Interviewer: The target is interleukin-1, an inflammatory cytokine: MQRGKDPHERAKNAKGYILCPYPYICILTFSTGLSVIRPIVGNIQDNNHLVWVLQGQTLISVPGKHGKVPVTIALTPCKHPEALEKDRGNPVYLGLKEPQFCLLCTKVEDQPTLKLTEQNIMDLYNQAEPVKPFLFYHNQSGTTSTFESVAFPGWFIAVCSKGDCSLILTQELGQTYTTDFKFTVLA

The starting binder is a nanobody: EVQLVESGGGLVQAGGSLRLFCAASGFTFNNYFMAWLRQAPGKRREWVAYIVVGSGTEYADSVRDRFTISRDNAKNTVSLQMNSLKPEDTAIYFCAAHSFDTAVDYPSADWYDHWGQGTQVTVSS

Computed backbone of the complex, before any changes:
Amino acid sequence: MQRGKDPHERAKNAKGYILCPYPYICILTFSTGLSVIRPIVGNIQDNNHLVWVLQGQTLISVPGKHGKVPVTIALTPCKHPEALEKDRGNPVYLGLKEPQFCLLCTKVEDQPTLKLTEQNIMDLYNQAEPVKPFLFYHNQSGTTSTFESVAFPGWFIAVCSKGDCSLILTQELGQTYTTDFKFTVLA
Amino acid sequence: EVQLVESGGGLVQAGGSLRLFCAASGFTFNNYFMAWLRQAPGKRREWVAYIVVGSGTEYADSVRDRFTISRDNAKNTVSLQMNSLKPEDTAIYFCAAHSFDTAVDYPSADWYDHWGQGTQVTVSS
Repeated sequence: MQRGKDPHERAKNAKGYILCPYPYICILTFSTGLSVIRPIVGNIQDNNHLVWVLQGQTLISVPGKHGKVPVTIALTPCKHPEALEKDRGNPVYLGLKEPQFCLLCTKVEDQPTLKLTEQNIMDLYNQAEPVKPFLFYHNQSGTTSTFESVAFPGWFIAVCSKGDCSLILTQELGQTYTTDFKFTVLA
Repeated sequence: EVQLVESGGGLVQAGGSLRLFCAASGFTFNNYFMAWLRQAPGKRREWVAYIVVGSGTEYADSVRDRFTISRDNAKNTVSLQMNSLKPEDTAIYFCAAHSFDTAVDYPSADWYDHWGQGTQVTVSS
């Protein structure tokens, strides 16, 4: 769920402030009166306390006590959801705050595959049309989120339940893989 | 009518460099992912490089660190800078595009919506 403890929450900035008045939308406002949209950033983990870490150019899930620094996830909405299926969730782009990579759904040998590719998330947000291979339907129930590929309906971002594995796309919703994550907004 | 027109091919000595260009027309260029593929004599077409919306790029292992794909959305062009050329880079090079509406197996040559006619690159030893 968007929002810290106050819908008008501000983050201090040397020349401006940040407000996140709506789900998925944060606005940086400068003292000059200029405003720009910023991605929502947050932390992600699953119910087994696995977190996502960057190893090379691959996201892997590891125990939170592993000592590695978890990635900070960046998220922006798709501005034109009318071109997408209704009632499957809110379409969002997903990436890392640093480095500027985004999650991309593609195929490898006819298998839907999750990739991390160099991409500024705001360039996706600013496209006039939905960039479906980069889009996920975000569904939230309480504090639990799932992310379903827009390009490959029925395929979800998943990690193995035991950890120490790469993030994947899967259609299997069983004990081997988990698709449920807790996304905690930082700003 | 959709057109992709490659240019910049030619004969070059091994170790040399060449820059290919692809001019796009007849579709909304900014709604498409772009790629370069190549076909050597007697071989199947193989993927070379892929560029997403902004700066995100992917390369075949055989050309990584030698080739650079880029795009200019204002001019509707994609280019391929090819450095440290080897005789095995000799091929017809094709520009290709697919829309934002689908994901493709970009290591495969079978999934692109639009293709150019190709430009010949010949690397002499």

Where is the site?

Designer: It spans the target's strands around Thr106 and Lys115, a loop around Glu129, and helical residues including Pro133 and Phe134. Numbering is sequential along each chain. All structures and outcomes here are computed, and none has been measured.

Interviewer: Start with F33Y/V52Y/P107W. Binder Phe33 rests on target Val131, Pro133 and Phe134, Val52 meets Phe134, and Pro107 grazes Lys107. How does binding compare with the start?

Designer: It is predicted to be far worse. No reliable pose emerges, and the three changes' effects cannot be separated.

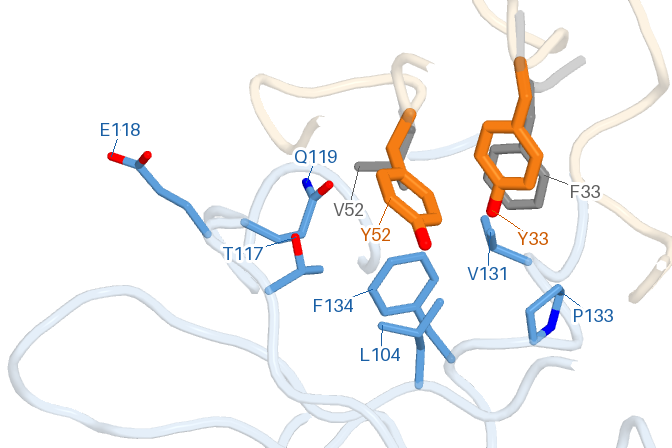
F33Y and V52Y near target Pro133 and Phe134, with old side chains gray, new ones orange and target residues blue. These views use one predicted model apiece and draw its polar contacts as dashes; the text follows the consensus of the predictions, so the two can differ.

Interviewer: Binder Gly56 shares a backbone hydrogen bond with target Glu118. With G56K, does the binder hold on differently?

Designer: Yes, it is predicted to lose much of its hold, and its placement is uncertain. That close backbone approach may need glycine's small size or flexibility.

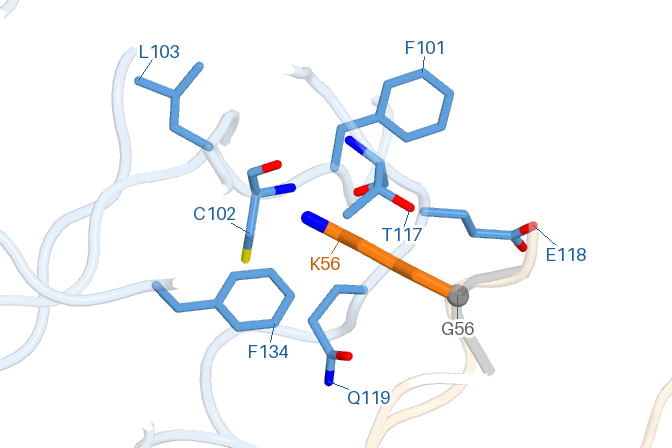
G56K overlaid on the earlier pose, near target Glu118 and Gln119.

Interviewer: Binder Val53 and Phe100 both touch target Gln127 and Val131, while Tyr106 hydrogen-bonds to target Lys115. Does V53M/F100L/Y106F hurt or help?

Designer: It hurts predicted binding badly. There is no trustworthy pose to explain why.

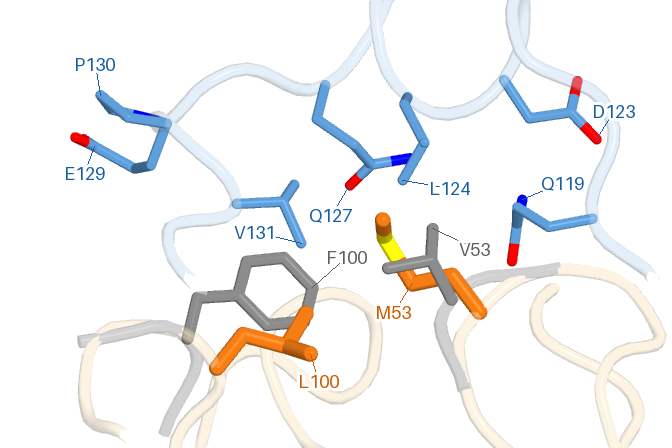
F100L and V53M near target Leu124, Gln127 and Val131.

Interviewer: Binder Ala103 sits against target Phe152. Does A103L reduce affinity?

Designer: Yes, predicted affinity falls sharply. The pose is unresolved, but leucine may be too bulky for this spot.

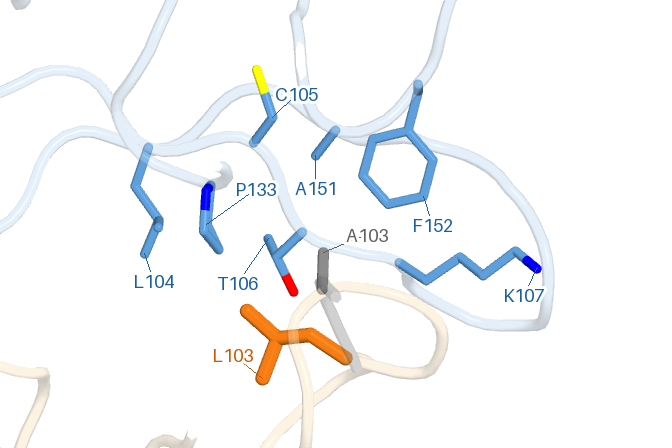
A103L near target Pro133, Ala151 and Phe152.

Interviewer: Binder Tyr106 also leans on target Lys115, its hydrogen-bond partner. How would Y106D change engagement?

Designer: It weakens modelled engagement, leaving no dependable pose. A negative charge near lysine apparently cannot replace tyrosine's packing.

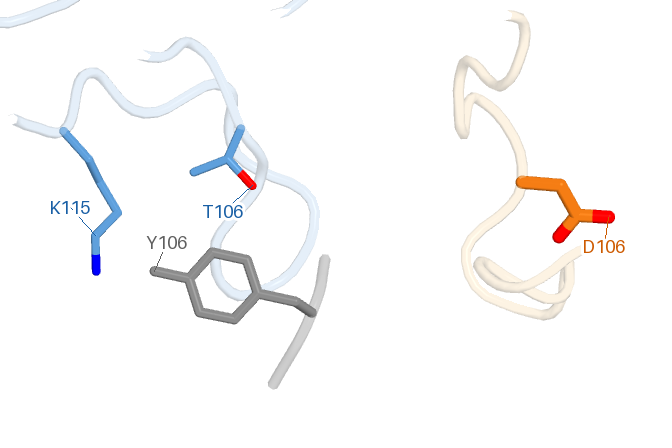
Y106D overlaid on the earlier pose, near target Thr106 and Lys115.

Interviewer: Y106E replaces that same contact with a longer acid. Would it bind less well than the incumbent, our best design so far?

Designer: Yes, less well in the prediction, again without a clear pose. Extra reach seems not to rescue an acid here, and the starting design stays.

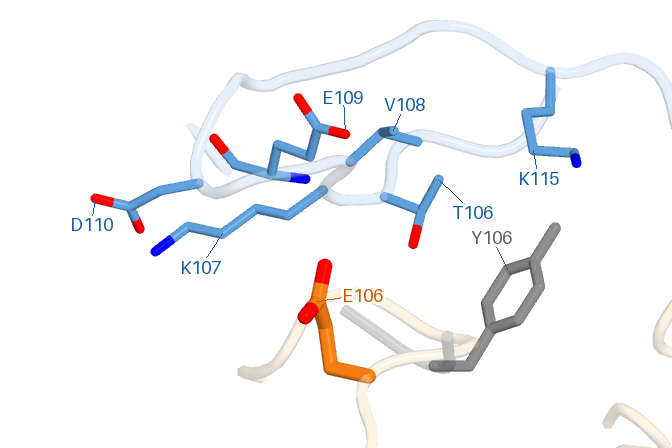
Y106E overlaid on the earlier pose, near target Val108 and Lys115.

Interviewer: Binder Asp101 forms a salt bridge with target Lys132. Following D101R, how does binding compare?

Designer: It is predicted to be better, so this becomes the incumbent. Arg101 bridges to target Glu129 instead. Binder Phe100 gains packing on target Glu129 and Pro130, while Phe33 loses Val131. With both charges available on the target, the long, positive arginine may pair in a way that seats the loop better.

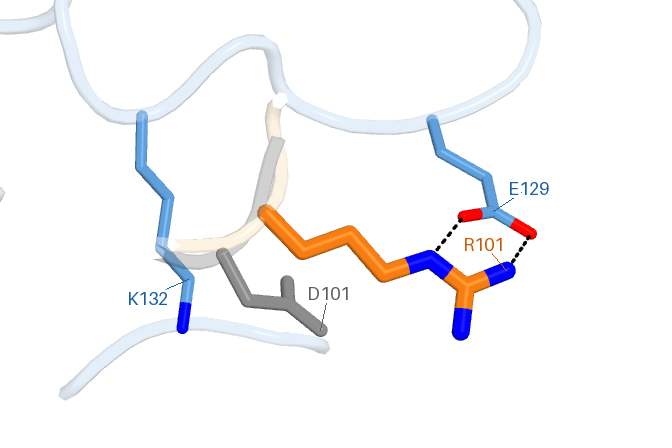
D101R with target Glu129 and Lys132.

Interviewer: Binder Val53 now only brushes target Gln119 and Leu124. If we swap in V53I, does the hold change?

Designer: Yes, it is predicted to hold far better, and the change is kept. Ile53 packs against target Leu124 and Gln127, and binder Phe33 regains Val131. The extra carbon probably fills a gap while preserving valine's branched, nonpolar shape.

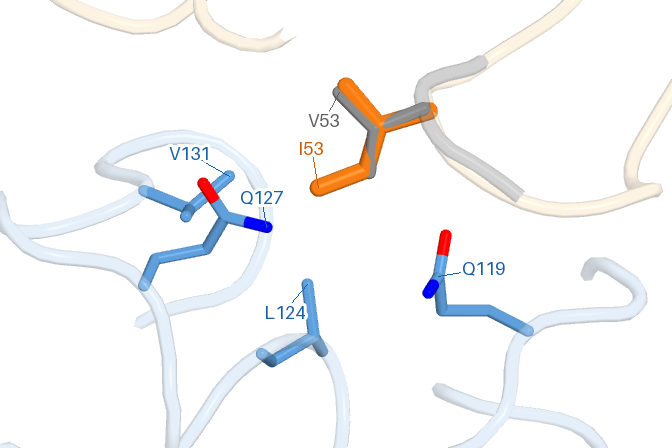
V53I near target Gln119, Leu124 and Gln127.

Interviewer: The next step is F100A/Y106L/P107Y. Binder Phe100 covers target Glu129 through Val131, Tyr106 now rests on Thr106, and Pro107 skims Lys107. Does it hurt or help?

Designer: It helps predicted binding, and all three carry forward. Ala100 gives up the ring's packing but keeps a backbone hydrogen bond with target Lys132. Leu106 packs against target Thr106 and bonds to it through its backbone. Tyr107 lies on target Val108 and hydrogen-bonds to Lys115. The loop may fit the strands better, though no single change can be credited.

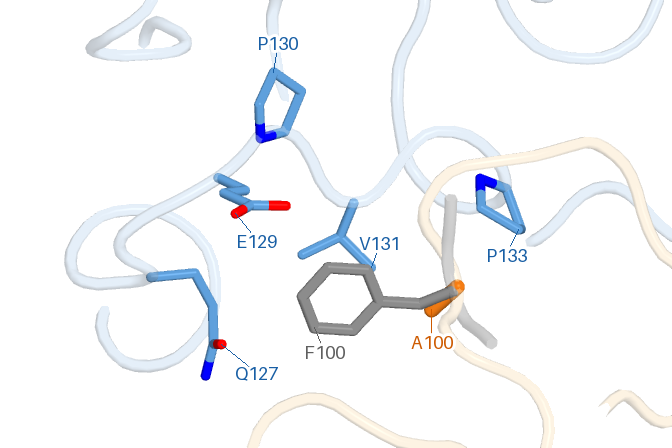
F100A near target Glu129, Pro130 and Val131.

Interviewer: Binder Phe33 now nestles among target Leu104, Val131, Pro133 and Phe134. Does F33W reduce affinity?

Designer: Yes, computed affinity drops greatly. Trp33 loses Val131, binder Ile53 loses target Leu124, and Ala100 loses its bond to target Lys132. The larger ring probably pushes its neighbours out of place.

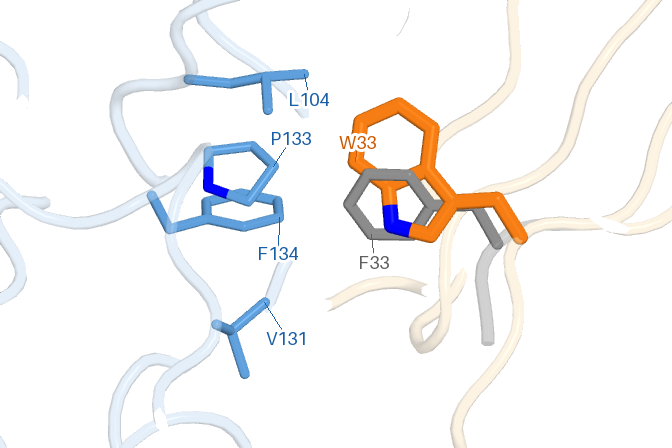
F33W among target Leu104, Val131, Pro133 and Phe134.

Interviewer: Binder Leu106 lies against target Thr106. How would L106D alter engagement?

Designer: It greatly weakens predicted engagement. Asp106 makes attractive contacts, including a salt bridge with target Lys115, but binder Tyr107 loses its bond to that lysine, and Val104 its bond to target Thr106. Those losses, and the cost of stripping water from an acid, may outweigh the gains.

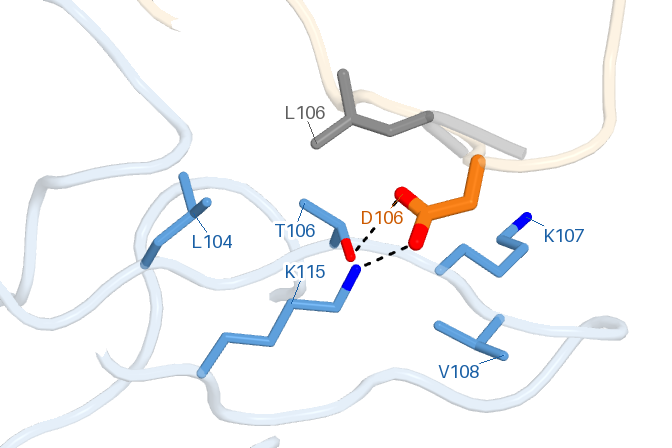
L106D near target Thr106, Lys107 and Lys115.

Interviewer: Binder Tyr107 contacts target Val108 and Lys115. Would Y107S bind less well than the incumbent?

Designer: Yes, far less well, as modelled. Ser107 makes no lasting contact. Binder Glu58 loses its salt bridge with target Lys115, and backbone bonds to target Thr106 disappear. Tyrosine's reach seems to brace the surrounding interface.

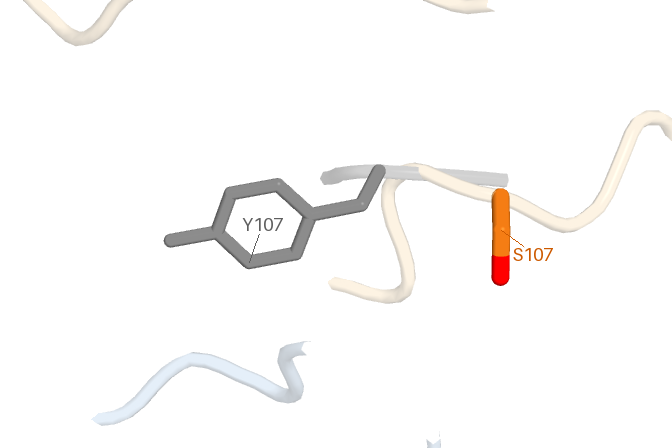
Y107S with the old binder overlaid on the new pose, and no target residue near enough to draw.

Interviewer: Binder Val104 packs against target Thr106 and Pro133, its backbone bonding to Thr106 and Lys107. After V104N, how does binding compare?

Designer: It is predicted to be far worse. Asn104 still bonds to both and touches Pro133, but no longer packs on Thr106, and binder Leu106 loses that threonine too. A polar amide probably suits this spot less than compact, nonpolar valine.

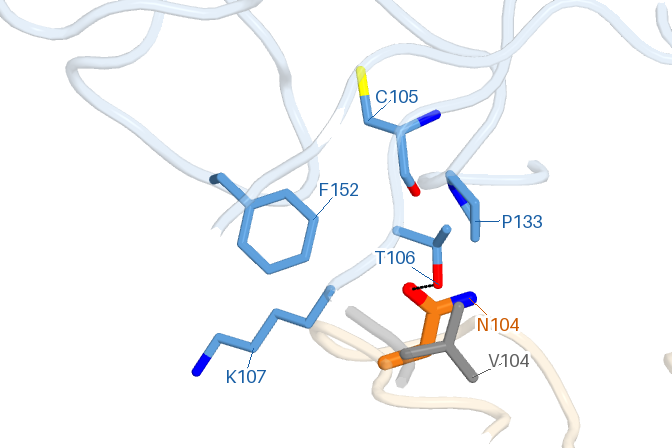
V104N near target Thr106, Lys107 and Pro133.

Interviewer: Return to binder Leu106, on target Thr106. Does L106M hold on any differently?

Designer: Yes, its predicted hold is much weaker. Met106 shifts to target Leu104, while binder Phe33 and Trp111 lose target Val131 and Lys107, respectively. Shape seems to matter here beyond being hydrophobic.

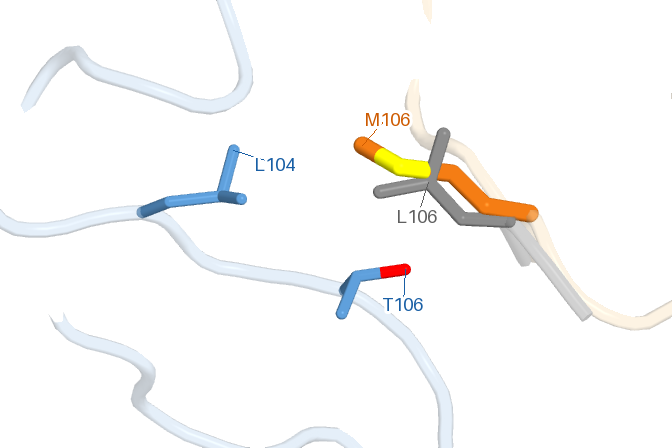
L106M with target Leu104 and Thr106.

Interviewer: Binder Ile53 touches target Leu124 and Gln127, Gly54's backbone bonds to Gln119, and Tyr107 meets Val108 and Lys115. Does I53V/G54K/Y107R hurt or help?

Designer: It hurts predicted binding severely, leaving no settled pose. Restoring valine undoes an earlier gain and plausibly contributes, but the other changes may too.

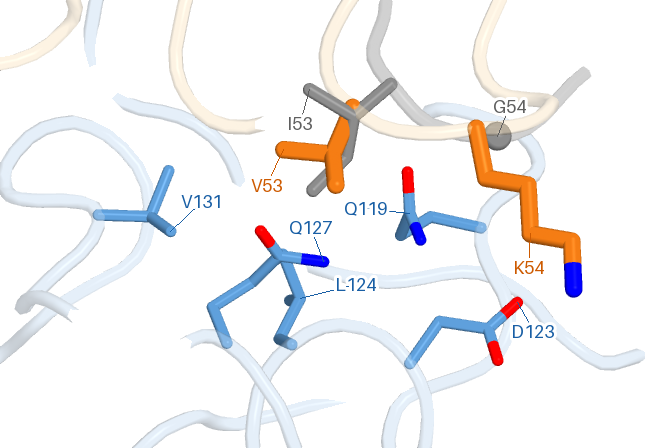
I53V and G54K near target Gln119, Leu124 and Gln127.

Interviewer: Binder Tyr50 grazes target Leu104, Ile53 rests on Leu124 and Gln127, and Thr102 brushes Lys132 and Pro133. Does Y50F/I53T/T102E reduce affinity?

Designer: Yes, expected affinity falls. Phe50 has no stable contact, Glu102 stays peripheral, and Thr53 trades packing for a hydrogen bond to target Gln119. That trade may be unfavorable, though this step doesn't isolate it.

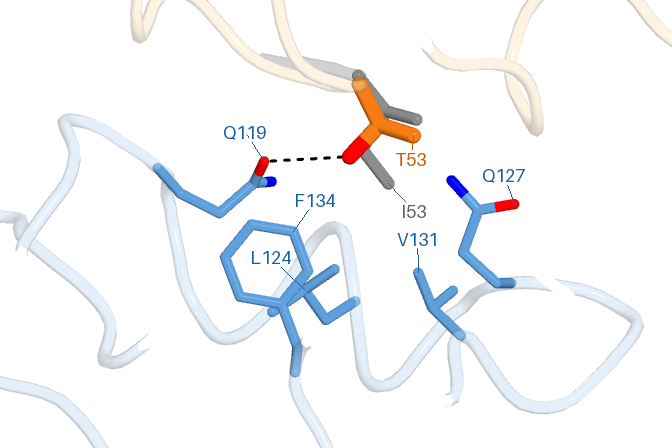
I53T near target Gln119, Leu124 and Gln127.

Interviewer: Binder Phe33 and Val52 share target Phe134, and Arg101 pairs with target Glu129. How would F33L/V52R/R101H change engagement?

Designer: It greatly weakens computed engagement. With no credible pose, contacts cannot tell us which change is responsible.

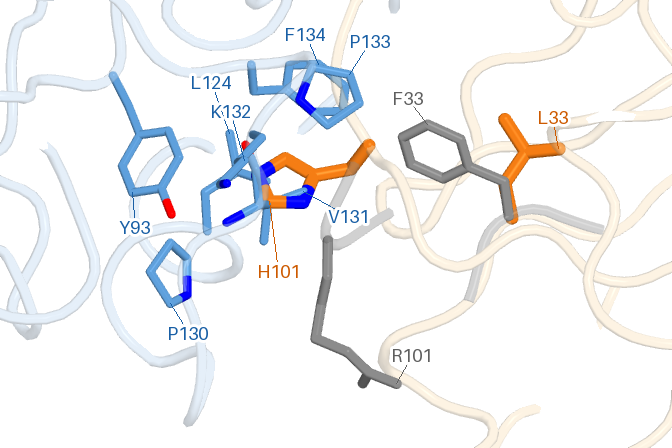
R101H and F33L overlaid on the earlier pose, near target Val131, Pro133 and Phe134.

Interviewer: Which design is best overall?

Designer: The one carrying V53I/F100A/D101R/Y106L/P107Y, predicted to bind far better than the start, with a confidently modelled interface: EVQLVESGGGLVQAGGSLRLFCAASGFTFNNYFMAWLRQAPGKRREWVAYIVIGSGTEYADSVRDRFTISRDNAKNTVSLQMNSLKPEDTAIYFCAAHSARTAVDLYSADWYDHWGQGTQVTVSS

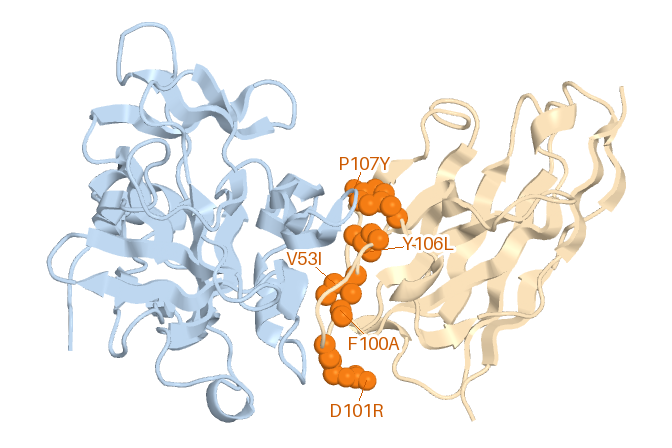
The final complex, with the target pale blue, the binder pale orange and side chains that differ from the start as orange spheres.

Interviewer: What does this target want from a binder?

Designer: The predictions favor closely fitted nonpolar side chains: binder Phe33 on the target patch around Pro133 and Phe134, Ile53 against Leu124, small Ala103 by Phe152, and Val104 and Leu106 on Thr106. They also favor binder Arg101 opposite target Glu129, Tyr107 reaching Val108 and Lys115, and Gly56 where the backbone meets Glu118. At binder position 100, alanine suffices for the backbone bond, at least alongside Leu106 and Tyr107.

They disfavor extra bulk at binder positions 33, 56 and 103, asparagine at 104, acids or methionine at 106, and serine at 107. A new salt bridge or hydrogen bond is not enough to improve predicted binding when neighbouring contacts are lost along the way.